User: A histidine sits on a loop of my target, next to a methionine, in a site rich in arginines. The target is an MmcQ/YjbR family DNA-binding protein from Humibacillus sp. DSM 29435, and I have a 75-residue minibinder designed against it.

Target sequence: MKLDQVTEHLSALEGVHQREQGGLLRWTVRGRLVARQLDDDALVIRSGFTEREALIAEHPETFTVAPRFEAHMMVVVELGSASSAAVRGALDAAWSLQTQGRA

Starting binder: QEEEYYDELINAIEDFKEYAKEADSEKDLERLEALIDFIEEELNKMGGNVAAYRRQLARFKRRVRRLRRRIRRRQ

In silico complex, binder last:
């Protein structure tokens, strides 16, 4: 999956704002992070611990946890190996996580 | 809004609150401690009035101490 496809998907979600910080894109809803770039080929996506474990189990070549994110509700995504359906699903789940009663 | 410049700090605070509700294991304790360390480091980098956040961090530290005592009593 390519970054342009990620941008297109996230921009269609209600209330999502795209911003740039340090030359890398990030997306928020209601002031909460949904996803951000790590580099040209990778994202960090908001993901609850149970969902993260399921994503890694299903797609271990795509979803990982860097040690620095282990305690955070985040998952790392390698876009080059990613199924578009899996990433879109993870982005939708991230949006849902960040919009549930947090306003 | 200016809050979006603190989005990872805000997420870590909310992750702590949500996760601490059911935290009960040594792994849970390790994660909560790591979140505290992250929040403190981010507050140390900020050059503004962060007193409210530091008070919240103090509450989180007390909650972790209580959890640690509970876990140790079971061992």
């Amino acid at each position: 999956m390519k970054l342009d496809q990620v941008t297109e998907h996230l921009s269609a979600l209600e209330g999502v704002h795209q911003r740039e910080q340090g030359g890398l894109l990030r997306w928020t809803v209601r002031g909460r992070l949904v996803a951000r770039q790590l580099d040209d080929d990778a994202l960090v996506i908001r993901s609850g611990f149970t969902e993260r474990e399921a994503l890694i189990a299903e797609h271990p070549e795509t979803f990982t946890v860097a040690p620095r994110f282990e305690a955070h509700m985040m998952v790392v995504v390698e876009l080059g190996s990613a199924s578009s359906a899996a990433v879109r699903g993870a982005l939708d789940a991230a949006w849902s996580l960040q919009t549930q009663g947090r306003a | 809004q200016e809050e979006e410049y603190y989005d990872e700090l805000i997420n870590a605070i909310e992750d702590f609150k949500e996760y601490a509700k059911e935290a009960d294991s040594e792994k849970d304790l390790e994660r909560l401690e790591a979140l505290i360390d992250f929040i403190e480091e981010e507050l140390n980098k900020m050059g503004g009035n962060v007193a409210a956040y530091r008070r919240q961090l103090a509450r989180f530290k007390r909650r972790v101490r209580r959890l640690r005592r509970r876990i140790r009593r079971r061992q």

How do the two fit together?

Model: Every structure and binding outcome here is a computer prediction, not a measurement. The binder's first helix faces the target's Arg26, Arg36 and Arg46 and reaches Met73. Its second helix lies along the target loop holding Glu70, Ala71 and that histidine, His72. The starting binder is our working design until a variant improves on it.

User: The binder's Glu4 has no steady target contact. Its Asp15 forms a salt bridge with the target's Arg46, hydrogen-bonds to the Met73 backbone and rests against Met73. Would Glu4→Phe with Asp15→Phe make the binder better?

Model: Probably not; it looks far worse, and no reliable binding arrangement emerges. Phenylalanine can make neither of aspartate's polar interactions, so position 15 is the likelier cause, though the pair cannot be separated.

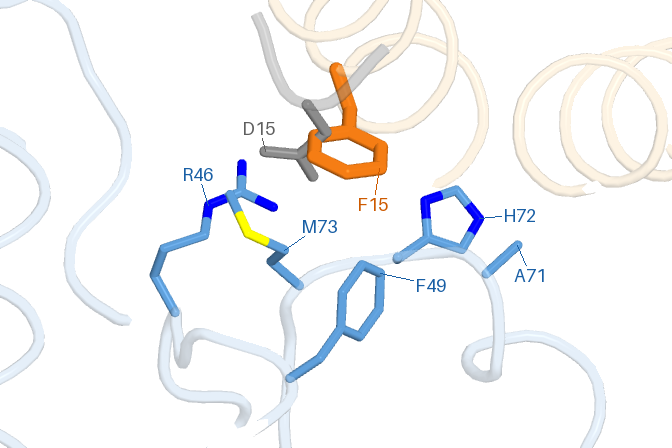
Asp15→Phe near the target's Arg46, His72 and Met73, with the old side chain gray, the new one orange and target residues blue. Here and below, any dashes link polar atoms that lie close in one sampled model; the discussion ignores those that don't recur across predictions.

User: The binder's Ile10 makes no consistent contact with the target. Verdict on Ile10→Leu?

Model: Neutral, by prediction. Leucine only grazes the target's Gly31, and exchanging similar hydrophobic side chains at the margin presumably changes little. The working design keeps Ile10.

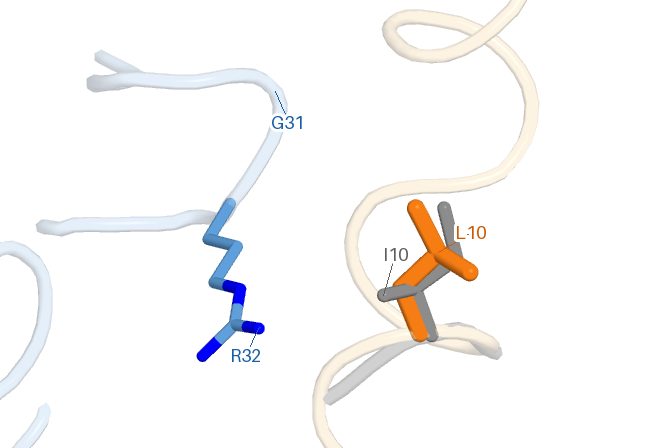
Ile10→Leu beside the target's Gly31 and Arg32.

User: The binder's Arg31 lies against the target's Phe49, Glu70 and Ala71, pairing with Glu70 but close to the like-charged Arg52. Asp15 holds Arg46 and Met73. Is the variant with Asp15→Pro and Arg31→Met predicted to bind less well than the working design?

Model: Yes, much weaker binding is predicted, with no convincing complex. Methionine would relieve repulsion from Arg52 but forfeit the salt bridge. Proline removes the charge at 15 and tends to break helices. Either could be responsible.

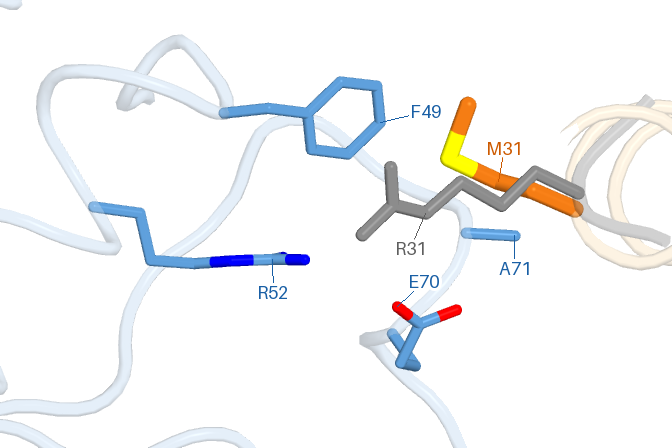
Arg31→Met, overlaid on the working design's pose, with the target's Phe49, Arg52, Glu70 and Ala71.

User: Take the binder's Ile10, which lacks a steady contact, and Asp15, with its links to Arg46 and Met73. Does Ile10→Asp with Asp15→Leu lose or gain predicted affinity?

Model: It is predicted to lose a great deal, and its placement is uncertain. The net charge is unchanged, which suggests that a carboxylate elsewhere on the helix cannot replace the one facing Arg46. Losing the hydrophobic isoleucine might also unsettle the binder itself.

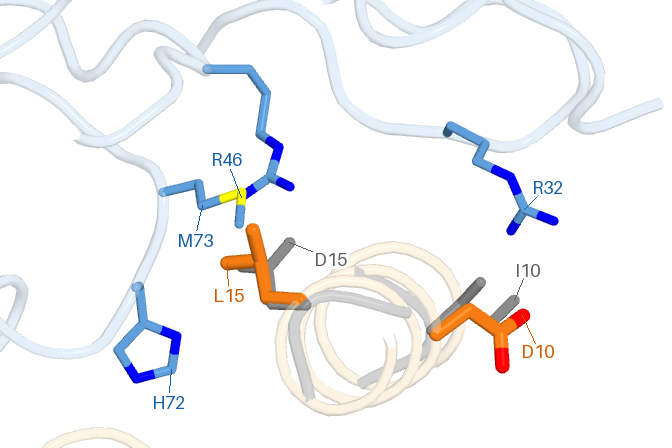
Ile10→Asp and Asp15→Leu, overlaid on the working design's pose, with the target's Arg32, Arg46, His72 and Met73.

User: I only have budget for variants that improve predicted binding. The binder's Asn11 leans on the target's Arg46 and hydrogen-bonds to Gln98, while its Phe38 rests on His72. Does Asn11→Asp with Phe38→Ser qualify?

Model: It doesn't; predicted binding falls sharply, leaving no trustworthy fit. An acid near Arg46 sounds attractive, but it could crowd the negative charge of the binder's Asp15. Serine, meanwhile, cannot cover His72 as an aromatic ring does. Their separate effects are unknown.

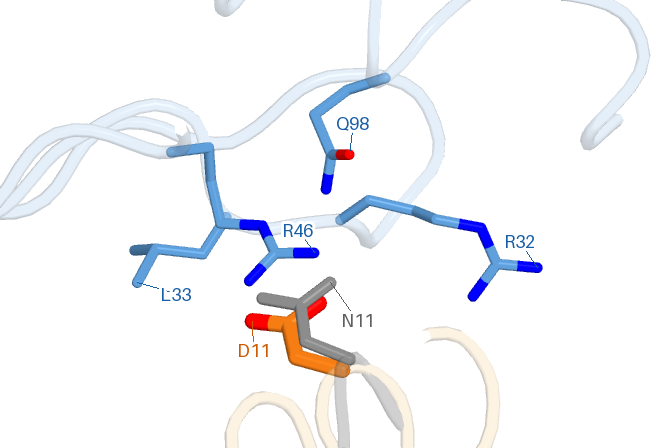
Asn11→Asp, overlaid on the working design's pose, with the target's Arg32, Leu33, Arg46 and Gln98.

User: On the second helix, Lys27 pairs with the target's Glu70, and Leu35 nestles against Ala71 and His72. Would Lys27→Arg with Leu35→Asp improve the binder?

Model: Probably not; it looks much worse, and the partners find no dependable orientation. Arginine preserves the positive charge, so I mainly suspect the aspartate, which puts a charge where a nonpolar side chain meets the loop.

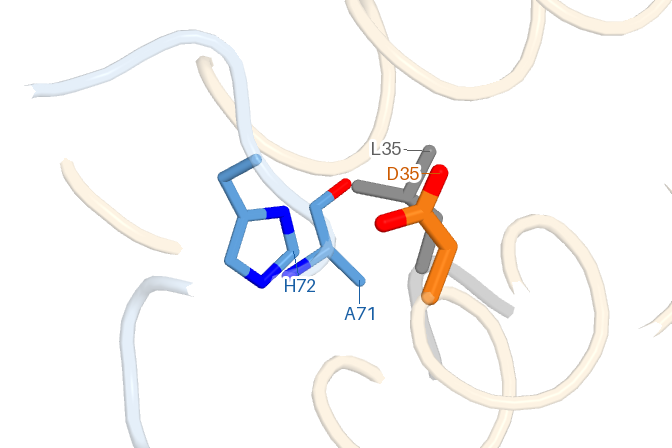
Leu35→Asp beside the target's Ala71 and His72.

User: What is the verdict on Leu35→Val alone, at that same contact with Ala71 and His72?

Model: Strongly detrimental in the prediction, with no well-defined complex. Being hydrophobic is apparently not enough here. Valine is shorter and branches next to the backbone, so it may fail to reach the loop, and it is also less comfortable in a helix.

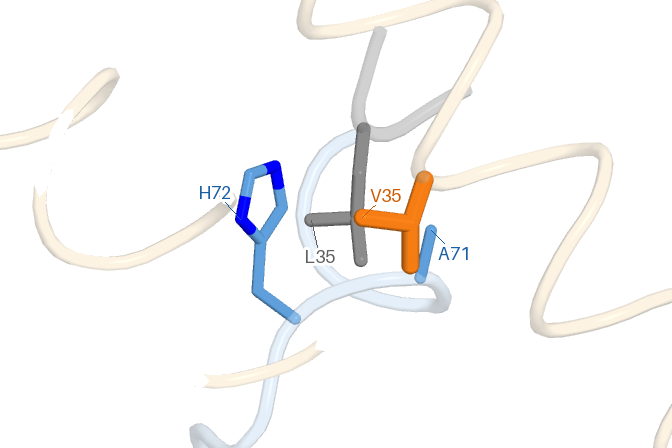
Leu35→Val with the target's Ala71 and His72.

User: The binder's Glu3 has no stable contact, and its Ala12 just brushes the target's His72. Is weaker binding predicted for Glu3→Leu with Ala12→Tyr?

Model: Yes, far weaker binding is predicted, and the binder has no clear resting place. There may be too little room for tyrosine between the helix and His72, although a contribution from position 3 cannot be excluded.

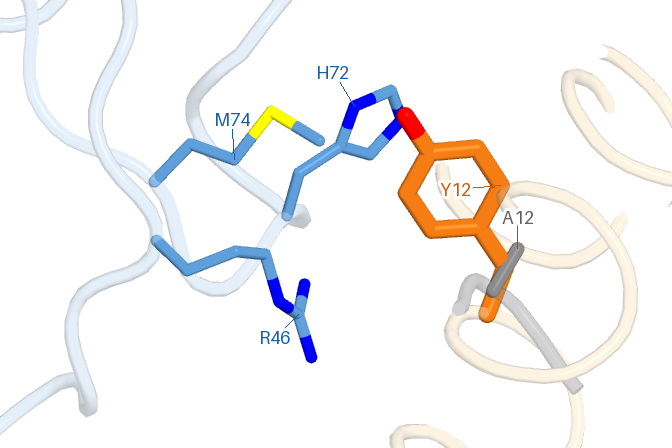
Ala12→Tyr near the target's Arg46, His72 and Met74.

User: The binder's Glu8 makes a salt bridge with the target's Arg36. Does Glu8→Asp lose or gain modelled affinity?

Model: It gains a lot of predicted affinity, and Asp8 enters the working design. The aspartate only lightly touches Arg36 and Phe69, so the contacts don't explain the gain. One possibility is that a shorter acid lets the helix sit more comfortably while keeping negative charge near the arginine.

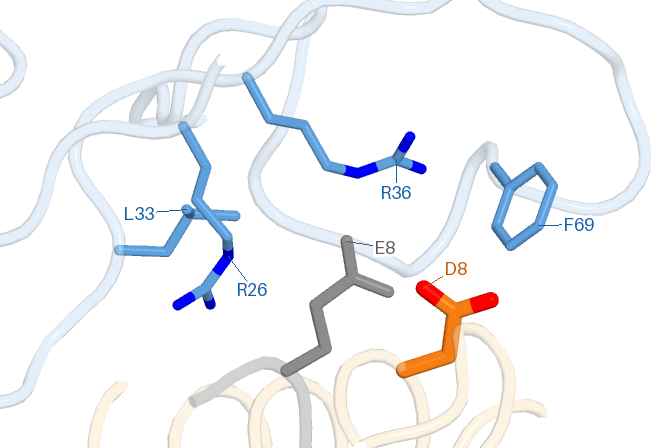
Glu8→Asp among the target's Arg26, Leu33, Arg36 and Phe69.

User: In this new working design, Asn11 still lies against the target's Arg46. Does Asn11→Ala earn a place in my budget?

Model: It doesn't; modelled binding drops steeply. Alanine makes only glancing contact with Arg46 and Met74, and new packing between the binder's Asp7 and the target's Arg26 does not compensate. Asparagine's size and polar amide seem to suit the space beside Arg46.

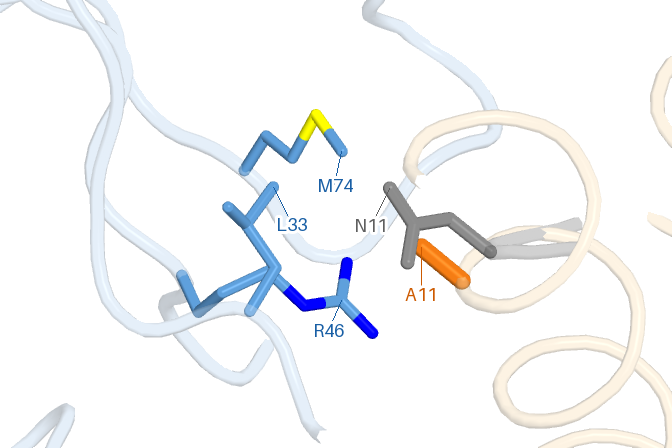
Asn11→Ala with the target's Leu33, Arg46 and Met74.

User: The binder's Glu14 now pairs with the target's Arg32, and Asp15 still engages Arg46 and Met73. Would Glu14→Ala with Asp15→Ser make a better binder?

Model: Probably not; it looks far worse, with no credible docking. Serine can hydrogen-bond, but neither new residue is charged, so both salt bridges are given up. Every variant replacing Asp15 so far fares badly, which suggests it matters, though each also carries another mutation.

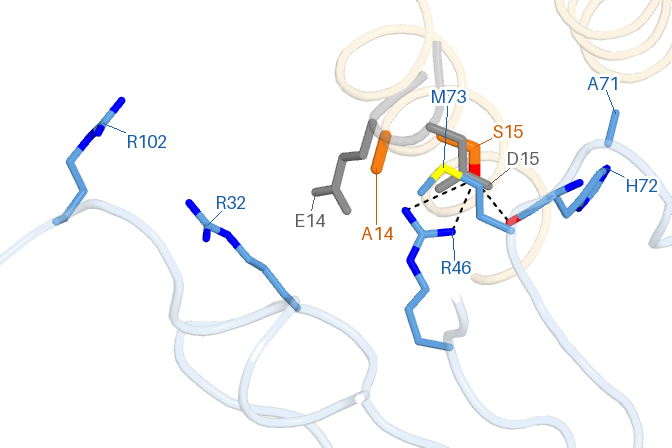
Glu14→Ala and Asp15→Ser with the target's Arg32, Arg46, His72 and Met73.

User: The binder's Ala34 has only a faint contact with the target's Ala71. Verdict on Ala34→Gly?

Model: Very detrimental, as modelled, and the binding mode becomes unclear. So slight a contact hardly accounts for that. Glycine makes the backbone more flexible, and may loosen the helix that presents Arg31, Leu35 and Phe38 to the target.

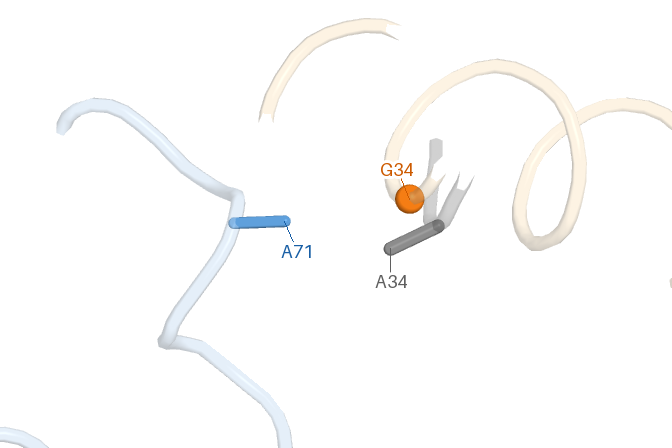
Ala34→Gly opposite the target's Ala71.

User: The binder's Arg31 now bridges to the target's Glu53 and Glu70, and lies on Phe49 and Ala71 near Arg52. Leu35 meets Ala71 and His72. Is poorer binding expected from Arg31→Ile with Leu35→Met?

Model: Yes, much poorer binding is expected, without a settled arrangement. Isoleucine cannot pair with the glutamates, and flexible methionine may not reproduce leucine's fit. The blame cannot be divided, but an all-hydrophobic pair appears a poor substitute here.

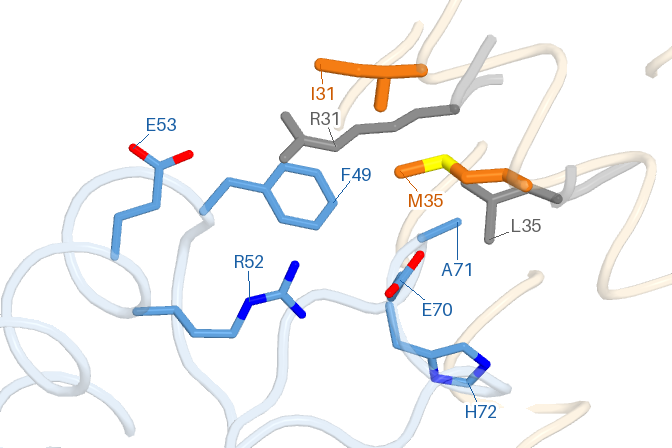
Arg31→Ile and Leu35→Met with the target's Phe49, Glu53, Glu70, Ala71 and His72.

User: The binder's Glu4 now skims the target's Gln21, and its Tyr19 sits against Phe49. Does computed affinity fall or rise with Glu4→Gln and Tyr19→Asn?

Model: It is predicted to rise greatly, and both mutations join the working design. Gln4 lightly touches Arg36, Asn19 skims Phe49 and Met73, and the binder's Glu3 now packs against Gln21. Shedding a bulky ring or a charge might let the first helix settle better, but these contacts offer no clear explanation, and neither mutation can be credited alone.

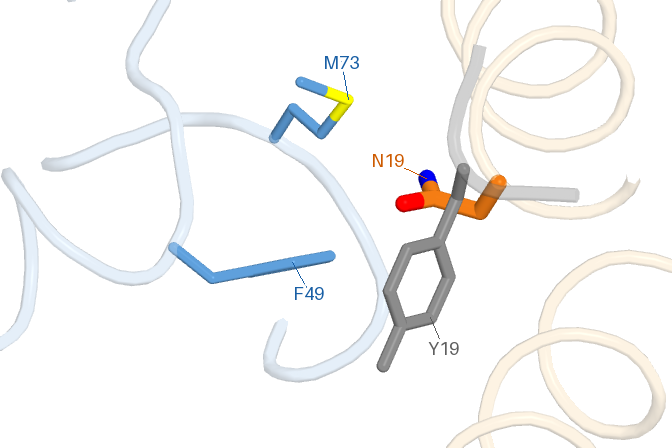
Tyr19→Asn near the target's Phe49 and Met73.

User: On the second helix, Glu42 forms a salt bridge with the target's Arg68. If I only pay for improvements, does Glu42→Ser qualify?

Model: It doesn't; predicted binding goes down. Serine keeps no lasting contact with the target. It is short and uncharged, so the lost pairing with Arg68 is the likely cost.

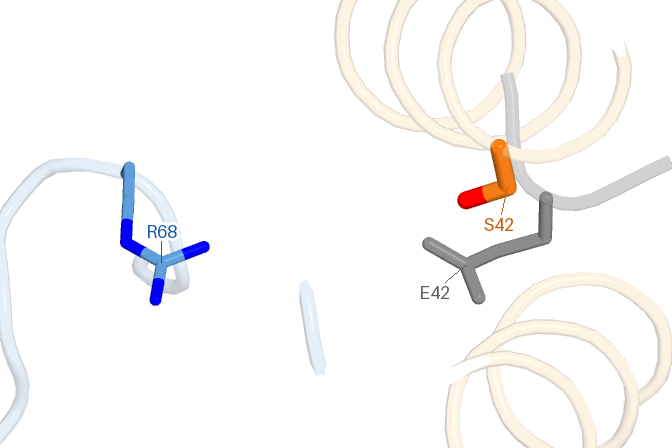
Glu42→Ser opposite the target's Arg68.

User: The binder's Glu18 rests on the target's Met73. Would Glu18→Phe make the binder better?

Model: Probably not; it looks about unchanged, so Glu18 stays. The ring contacts Met73, Leu97, Gly101 and Arg102. The target's Arg102 also gains a backbone hydrogen bond involving the binder's Glu14 and a salt bridge with Asp15. These additions lie near the target chain's end, which may be too mobile to repay them.

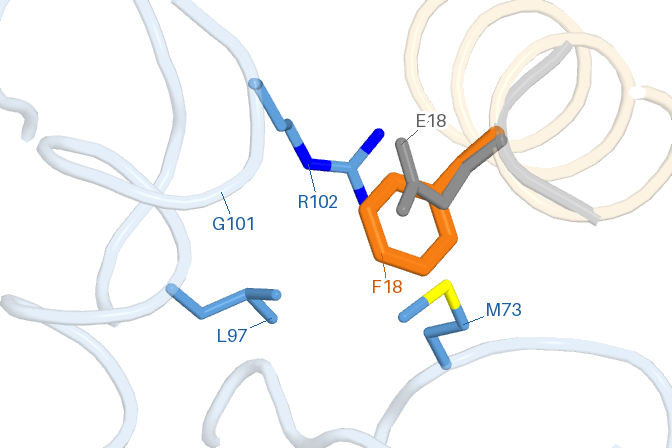
Glu18→Phe with the target's Met73, Leu97, Gly101 and Arg102.

User: Back at the binder's Asn11, which lies on the target's Arg46, what is the verdict on Asn11→Trp?

Model: Heavily detrimental, according to the prediction. Tryptophan packs against Leu33 and Arg36 instead, and the distant salt bridge between the binder's Arg31 and the target's Glu70 disappears. The large ring may shift the whole binder. Since alanine also fares badly, this position seems to need a side chain of about asparagine's size.

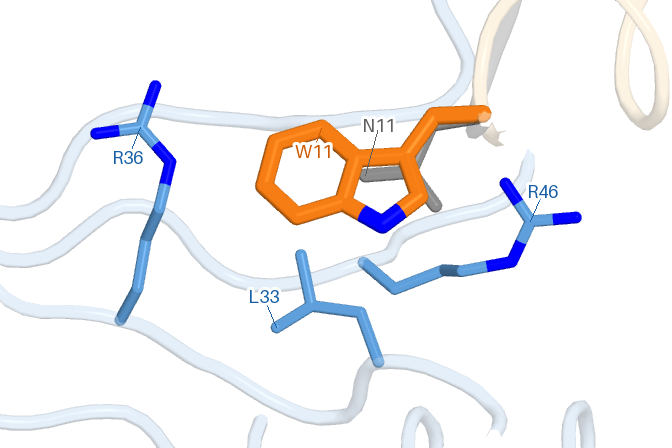
Asn11→Trp among the target's Leu33, Arg36 and Arg46.

User: Which design comes out best?

Model: The best is the working design with Glu4→Gln, Glu8→Asp and Tyr19→Asn. It is predicted to bind far better than the start, through a confidently modelled interface.

Final sequence: QEEQYYDDLINAIEDFKENAKEADSEKDLERLEALIDFIEEELNKMGGNVAAYRRQLARFKRRVRRLRRRIRRRQ

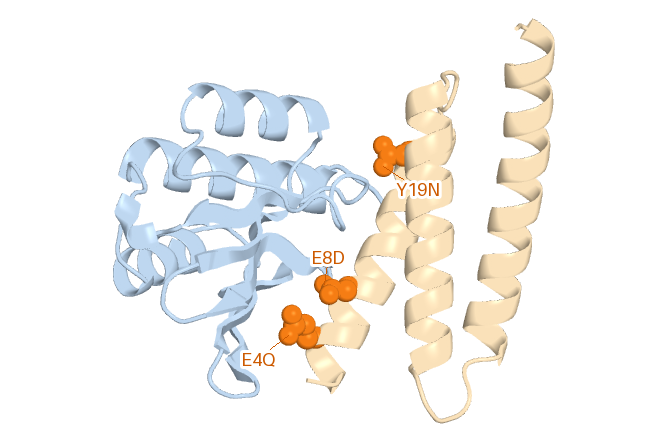
The whole final complex, with the target pale blue, the binder pale orange and side chains that differ from the start as orange spheres.

User: What does this target want from a binder?

Model: The predictions favor a first helix that offers acids to the target's arginines: Asp7 to Arg26, Asp8 to Arg36, Glu14 to Arg32 and Asp15 to Arg46. Asp8 makes a full salt bridge in this final complex and is preferred over glutamate, while Asp15 also holds the Met73 backbone. They favor a modest amide at 11, and Gln4 with Asn19 as a pair.

On the second helix, they favor keeping Lys27 and Arg31 facing the target's Glu70, Leu35 and Phe38 against the His72 loop, and Glu42 paired with Arg68. The evidence is most direct for Leu35 and Glu42, which are each changed alone.

They disfavor a tiny or bulky residue at 11, glycine at 34, valine at 35 and, less certainly, bulk at 12 or loss of the charges at 15 and 31. Leucine at 10 and phenylalanine at 18 are tolerated but bring no predicted gain.